Mutating a minibinder against a Sphingomonas oxygenase

The target is a 2-oxoglutarate-Fe(II)-dependent oxygenase superfamily protein from an unclassified Sphingomonas.

Target sequence: MSSPAPLAVLKAITGADDTRFVDAQATAHAACDFLTAHDDEVAGKDRRAAYVFGLTPQWRAEWGGLLLFHDRDGMVEGLVPDFNTLDILAVPQLHSVSYVTPSAPTKRYSITGWLRAQRQPL

Starting binder: QSLRVAVYDENGRRLEPEERLKDEDGNPVVFRFRENLPLDEPDSVYFVVFEINGRFFALILRRNGDELTAEVEEISEEEFELYLSQ

Structure prediction before any mutation:
Amino acid sequence: MSSPAPLAVLKAITGADDTRFVDAQATAHAACDFLTAHDDEVAGKDRRAAYVFGLTPQWRAEWGGLLLFHDRDGMVEGLVPDFNTLDILAVPQLHSVSYVTPSAPTKRYSITGWLRAQRQPL
Amino acid sequence: QSLRVAVYDENGRRLEPEERLKDEDGNPVVFRFRENLPLDEPDSVYFVVFEINGRFFALILRRNGDELTAEVEEISEEEFELYLSQ
């Protein structure tokens, strides 16, 4: 439900400290692309969460390109790419992007970024 | 390493979370939020409040086509609980 409180918060935040933790990249995964398992935890980066904008309309799971979360017992949870979705993940979470099959009719598009607890010097 | 989060769109509307993953203690650690925007509207703004391991943050997340920017501020627990209760 919409409410005026979130708008008031947006105005208050935009008037505060100009600190930014921007670490974003656009990605496209074509046929035969994949990303091996990792947890986004990088020494010195102090990453606390990750976010993924899904920009891939009408994707089917059999085309691969799934965001896969791995646990220690061999179970895997998968997210099918979608359009106009925002995924927010705690860091660390072991994950991969599965192989995009040659049958995929288009690329898997997303924008991925990280939220850090500390300002990152240049 | 639990994650508590709320997401609001630019009109102040709270998006419904999909809990996609829990840790071994049953705490949610991955959420998906959907937004039903027209496909020809490439820009979006979100207000995100989240708590990770006892620290609290507010974020303005802007998507302009394939560009993404973020403005983040650490907030108090009181502010976080107020925002989370919206």

All structures and effects on binding here are computed, not measured, and reflect how a structure prediction model judges the interface.

The first candidate carries the binder mutations Y8R and Y46E. In the parent, the best design so far, Y8 has no regular partner and Y46 rests against target F53. The pair is predicted to impair binding severely, and no reliable pose emerges. A charge beside that aromatic ring may be costly, though either mutation could be responsible. The parent stays.

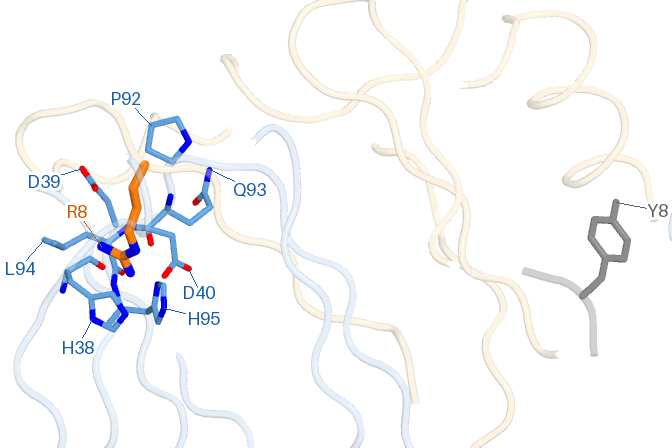
Y8R near target H38, D39, D40 and P92 to H95, with the old side chain gray, the new one orange and target residues blue. Throughout, dashed lines are the polar contacts of just the one model drawn; some don't hold up in repeat predictions, and the text doesn't count them.

E24D and R34I alter residues that form salt bridges with target R72 and D82, respectively. The modelled interface deteriorates, and both are dropped. The binder's placement becomes uncertain, perhaps because isoleucine cannot replace arginine's charge pairing.

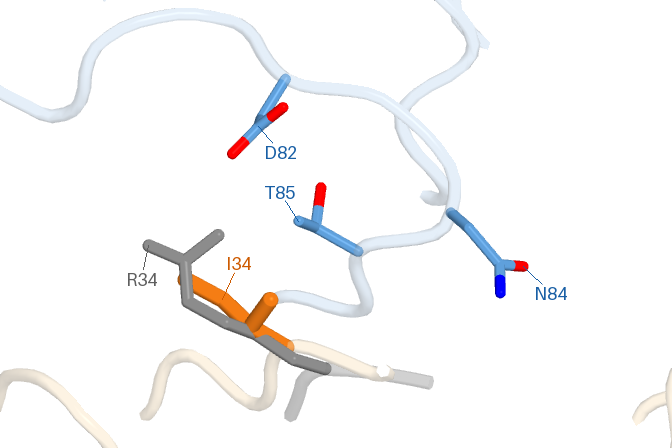
R34I beside target D82, N84 and T85.

A70F and V72D lie on the binder's sixth strand, where A70 only grazes target R20, F21, V22 and Y51, and V72 touches target F21. This candidate is predicted to improve binding and becomes the parent. In a shifted pose, F70 meets target Y51, F53 and I111, while D72 touches target L115 and pairs with R119. The ring plausibly fills hydrophobic space that alanine left empty, although its effect is not isolated.

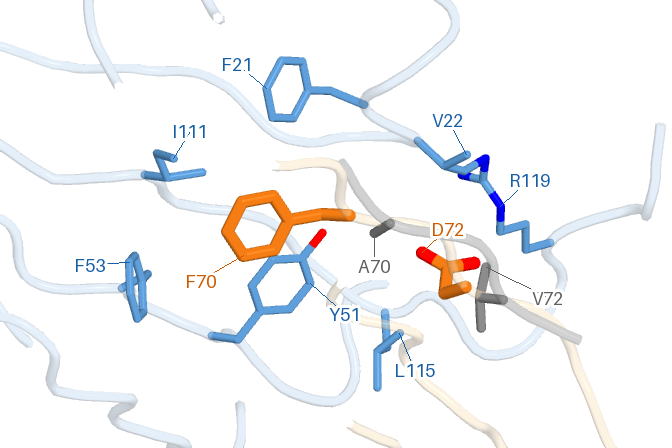
A70F and V72D with target F21, V22, Y51, F53, I111, L115 and R119.

Next come F31M, R32D, F33L and E67K. Binder F31 and F33 make backbone hydrogen bonds with target I88 and L86, while R32 and E67 form salt bridges with target D87 and R20. Predicted binding diminishes sharply, so the set is discarded. The model finds no convincing arrangement, possibly because both charge reversals turn attraction into repulsion.

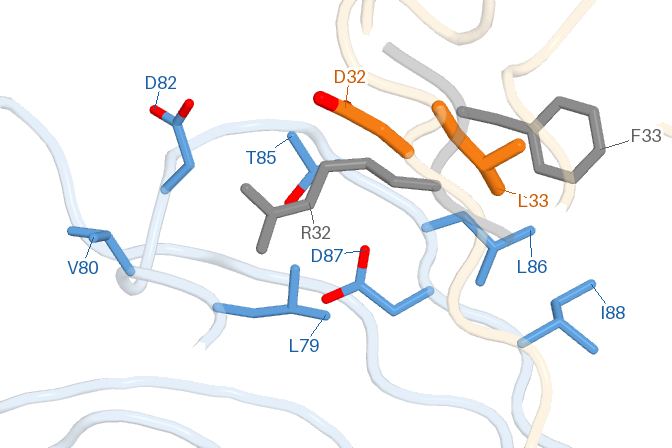
R32D and F33L near target L79, V80, D82 and T85 to I88.

V30K and R32H change the third strand. V30 lies against target F69 and L89, and R32 bonds to the backbone of target V80 besides pairing with D87. The mutations are predicted to impair binding and are not kept. Both new residues reach target E77, and the strand slips by two positions, so that F31 pairs with target A90 and F33 with I88. Arginine may help hold the original register.

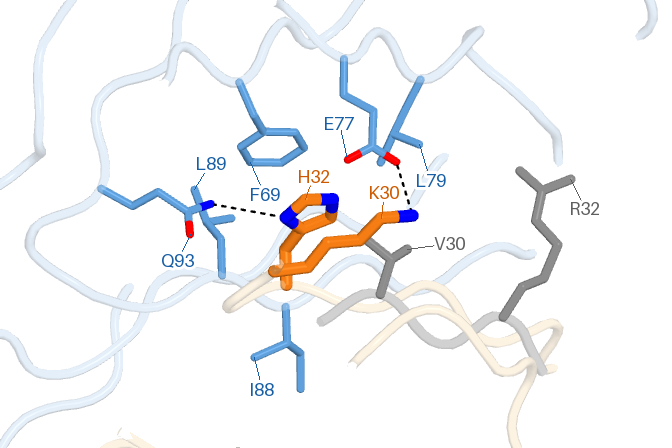
V30K and R32H with target F69, E77, L79, I88, L89 and Q93.

Q1A and L39D affect a terminal residue that skims target V91 and P92 and a loop leucine touching target F53, F83 and N84. The modelled interface is about as good as before, and the parent is retained. A1 has no lasting contact and D39 only brushes target F83 and N84. As the pose shifts, other contacts, such as binder Y46 with target F53, may compensate.

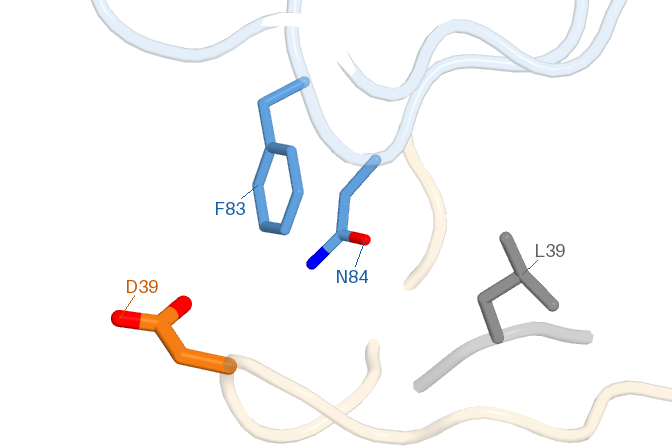
L39D beside target F83 and N84.

V30A and F31S shrink the valine facing target F69 and L89 and the phenylalanine whose backbone pairs with target I88. The modelled interface deteriorates, and neither is adopted. Both positions keep their partners, so these contacts do not explain the result. Smaller side chains may bury less surface or support the strand less well.

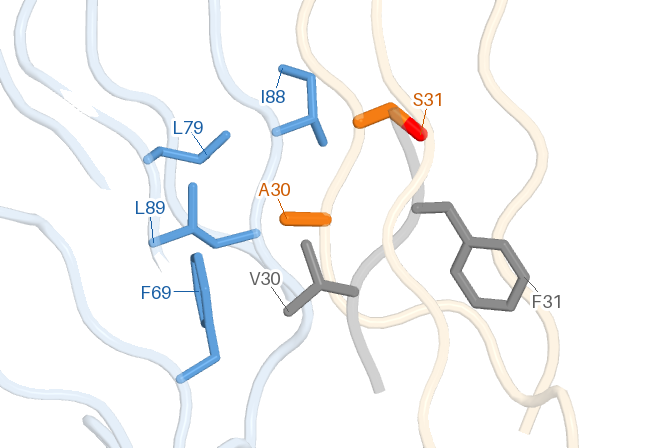
V30A and F31S with target F69, L79, I88 and L89.

In the candidate with E35L and R55Y, the old loop glutamate has no consistent partner and the old arginine touches target A117. The pair is predicted to boost binding greatly, making this the parent. L35 settles against target F53 and L86 and forms a backbone hydrogen bond with N84. Y55 keeps target A117 and adds packing and a hydrogen bond with R48. Leucine probably suits its greasy surroundings better than glutamate, and tyrosine removes a positive charge near R48, but their shares cannot be separated.

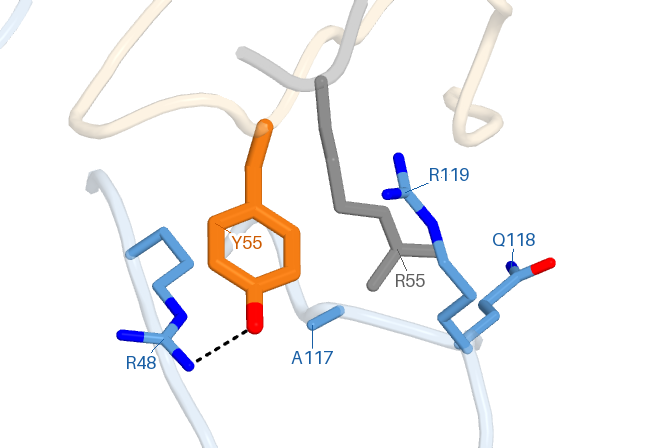
R55Y with target R48, A117, Q118 and R119.

Q1R, L21I, D66R and D72P arrive together. Q1 is at the fringe, L21 touches target F69, E77 and Q93, D66 sits near the like-charged target D17, and D72 contacts target L115. The modelled interface improves, and all four are carried forward. R66 forms a salt bridge with target D17 while keeping its backbone bonds, I21 trades target Q93 for L79, P72 adds target V22, and R1 has no fixed partner. Turning repulsion into attraction at position 66 is a likely contributor.

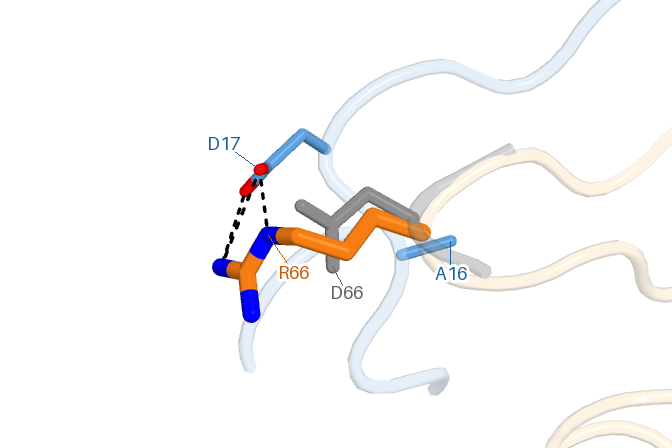
D66R beside target A16 and D17.

L37G and L68K replace two leucines. L37 covers target F53, while L68 contacts target T14 and T19 and makes backbone bonds with D18 and R20. They are predicted to impair binding heavily and are rejected. The pose moves, G37 keeps only a backbone bond to target N84, and K68 loses its hold altogether. Stripping hydrophobic cover and disturbing strand pairing could both contribute.

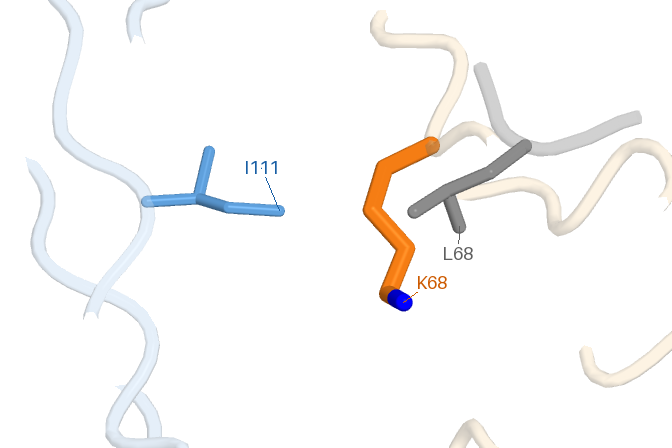
L68K near target I111.

The next candidate combines E19W, Y55D, F70V and P72F. In the parent, E19 touches target L79, Y55 target R48 and A117, F70 target F21, Y51, F53 and I111, and P72 target V22 and L115. Predicted binding diminishes, so the parent stands. In a shifted pose, W19 still meets target L79, D55 pairs with target R48 and F72 adds target R116, but V70 retains only target Y51. The gains apparently cannot offset the losses, which include the ring at position 70.

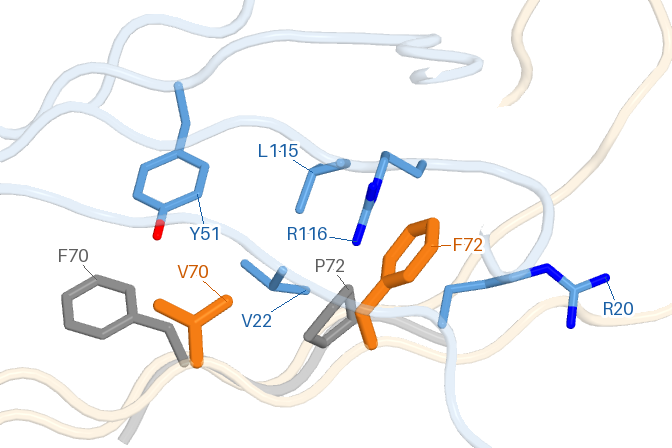
F70V and P72F with target R20, V22, Y51, L115 and R116.

V5L and L59V exchange similar side chains that touch target I88 and Y51, respectively. The modelled interface deteriorates markedly, and both are set aside. L5 still meets target I88, but V59 no longer reaches Y51, and binder V48 loses target L86 and I88. This suggests a close fit in which side-chain length matters.

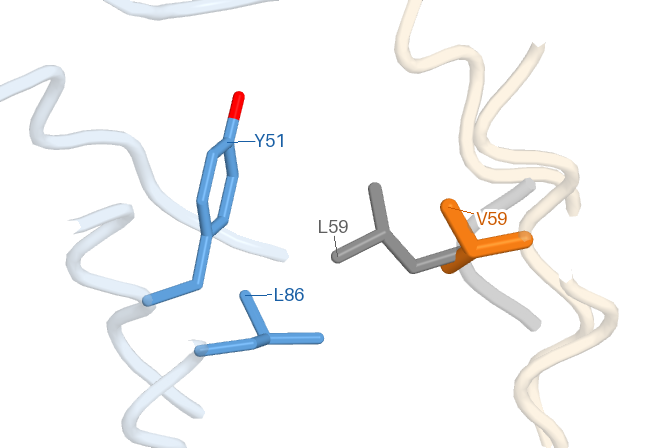
L59V near target Y51 and L86.

F33N, F57I, R63F and F70W follow. F33 pairs with the backbone of target L86, F57 spans target R48 and L115 to A117, R63 bonds to the backbone of target T14 and G15, and F70 occupies the patch around target Y51. The set is predicted to diminish binding substantially and is dropped. The pose changes and N33 keeps its backbone bond, but I57 holds only target L115 and F63 disengages. W70 meets target V22, A24 and Y51, losing F21, F53 and I111. Tryptophan may be too bulky there, though the other losses could matter as much.

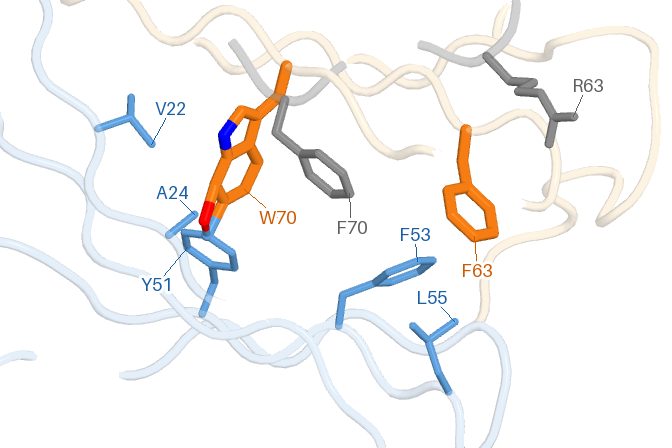
R63F and F70W near target V22, A24, Y51, F53 and L55.

P38D and F50V change a loop proline touching target T14 and a ring contacting target A49, I88 and L115. Predicted binding is essentially unchanged, and the parent remains. D38 meets target F83 and hydrogen bonds to N84, while V50 keeps target I88 and L115. A smaller hydrophobic residue seems adequate at position 50, at least in this pairing.

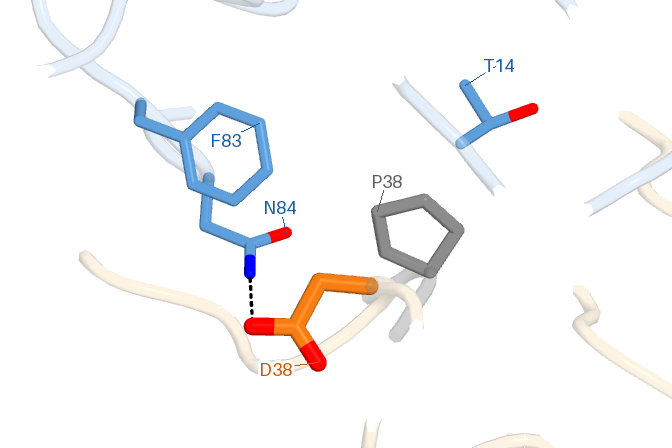
P38D with target T14, F83 and N84.

E24N and Y55Q act on a glutamate that pairs with target R72 but lies near the acidic D71, and on the tyrosine at target R48 and A117. The modelled interface holds level, so neither is taken up. N24 gives up both the salt bridge and the repulsion, which may cancel. Q55 still hydrogen bonds to target R48, suggesting that a ring is not essential.

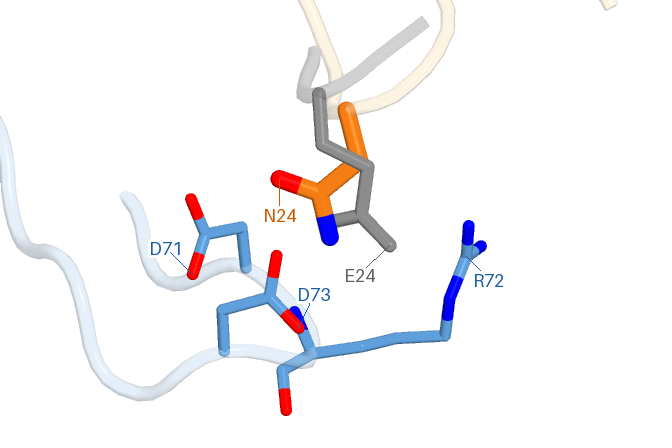
E24N near target D71, R72 and D73.

R32Y and E73L replace the arginine engaging target V80 and D87 and a glutamate that scarcely reaches target L115. The candidate is predicted to impair binding and is not kept. L73 stays marginal, while Y32 moves to target F69, E77, L79 and L89, and the strand slips as it did with histidine. The repeat supports a role for R32 in setting the register.

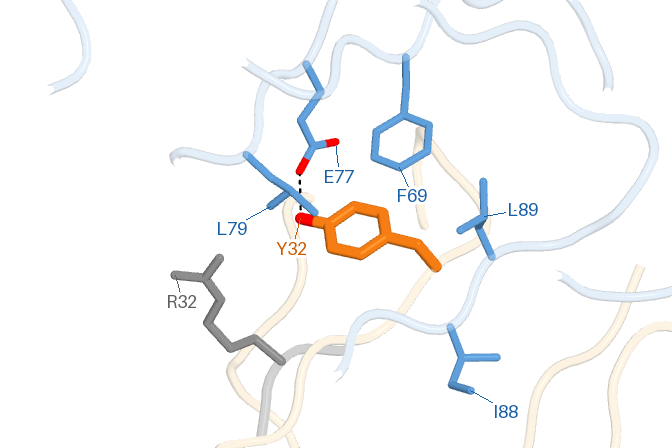
R32Y with target F69, E77, L79, I88 and L89.

The best design carries Q1R, L21I, E35L, R55Y, D66R, A70F and V72P, the last by way of aspartate. It has a confidently modelled interface and is predicted to bind far better than the starting binder.

Final binder: RSLRVAVYDENGRRLEPEERIKDEDGNPVVFRFRLNLPLDEPDSVYFVVFEINGYFFALILRRNGRELTFEPEEISEEEFELYLSQ

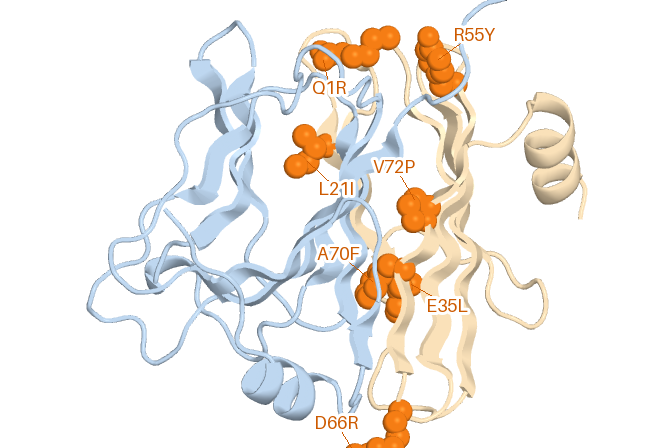
The final complex, with the target pale blue, the binder pale orange and side chains that differ from the start as orange spheres.

For this target, the predictions favor backbone pairing along two edges: binder residues 29 to 35 with target N84 to A90, and binder residues 66 to 70 with target D17 to R20. Around these, they favor well-fitted hydrophobic side chains in the binder: valine at 30, leucine at 35, 37, 59 and 68, and phenylalanine at 57 and 70. Much of this packing covers target Y51, F53, L86 and L115.

Among polar contacts, they favor binder arginines at 32, 34 and 66 facing target D87, D82 and D17, glutamate at 67 facing target R20, and a neutral hydrogen-bonding residue at 55 facing target R48. Binder positions 1, 38, 39 and 50 appear more tolerant. Because the mutations came in groups, these preferences are inferences, but the predictions argue against replacing R32, reversing matched charges, shortening L59, resizing F70 or putting lysine at 68.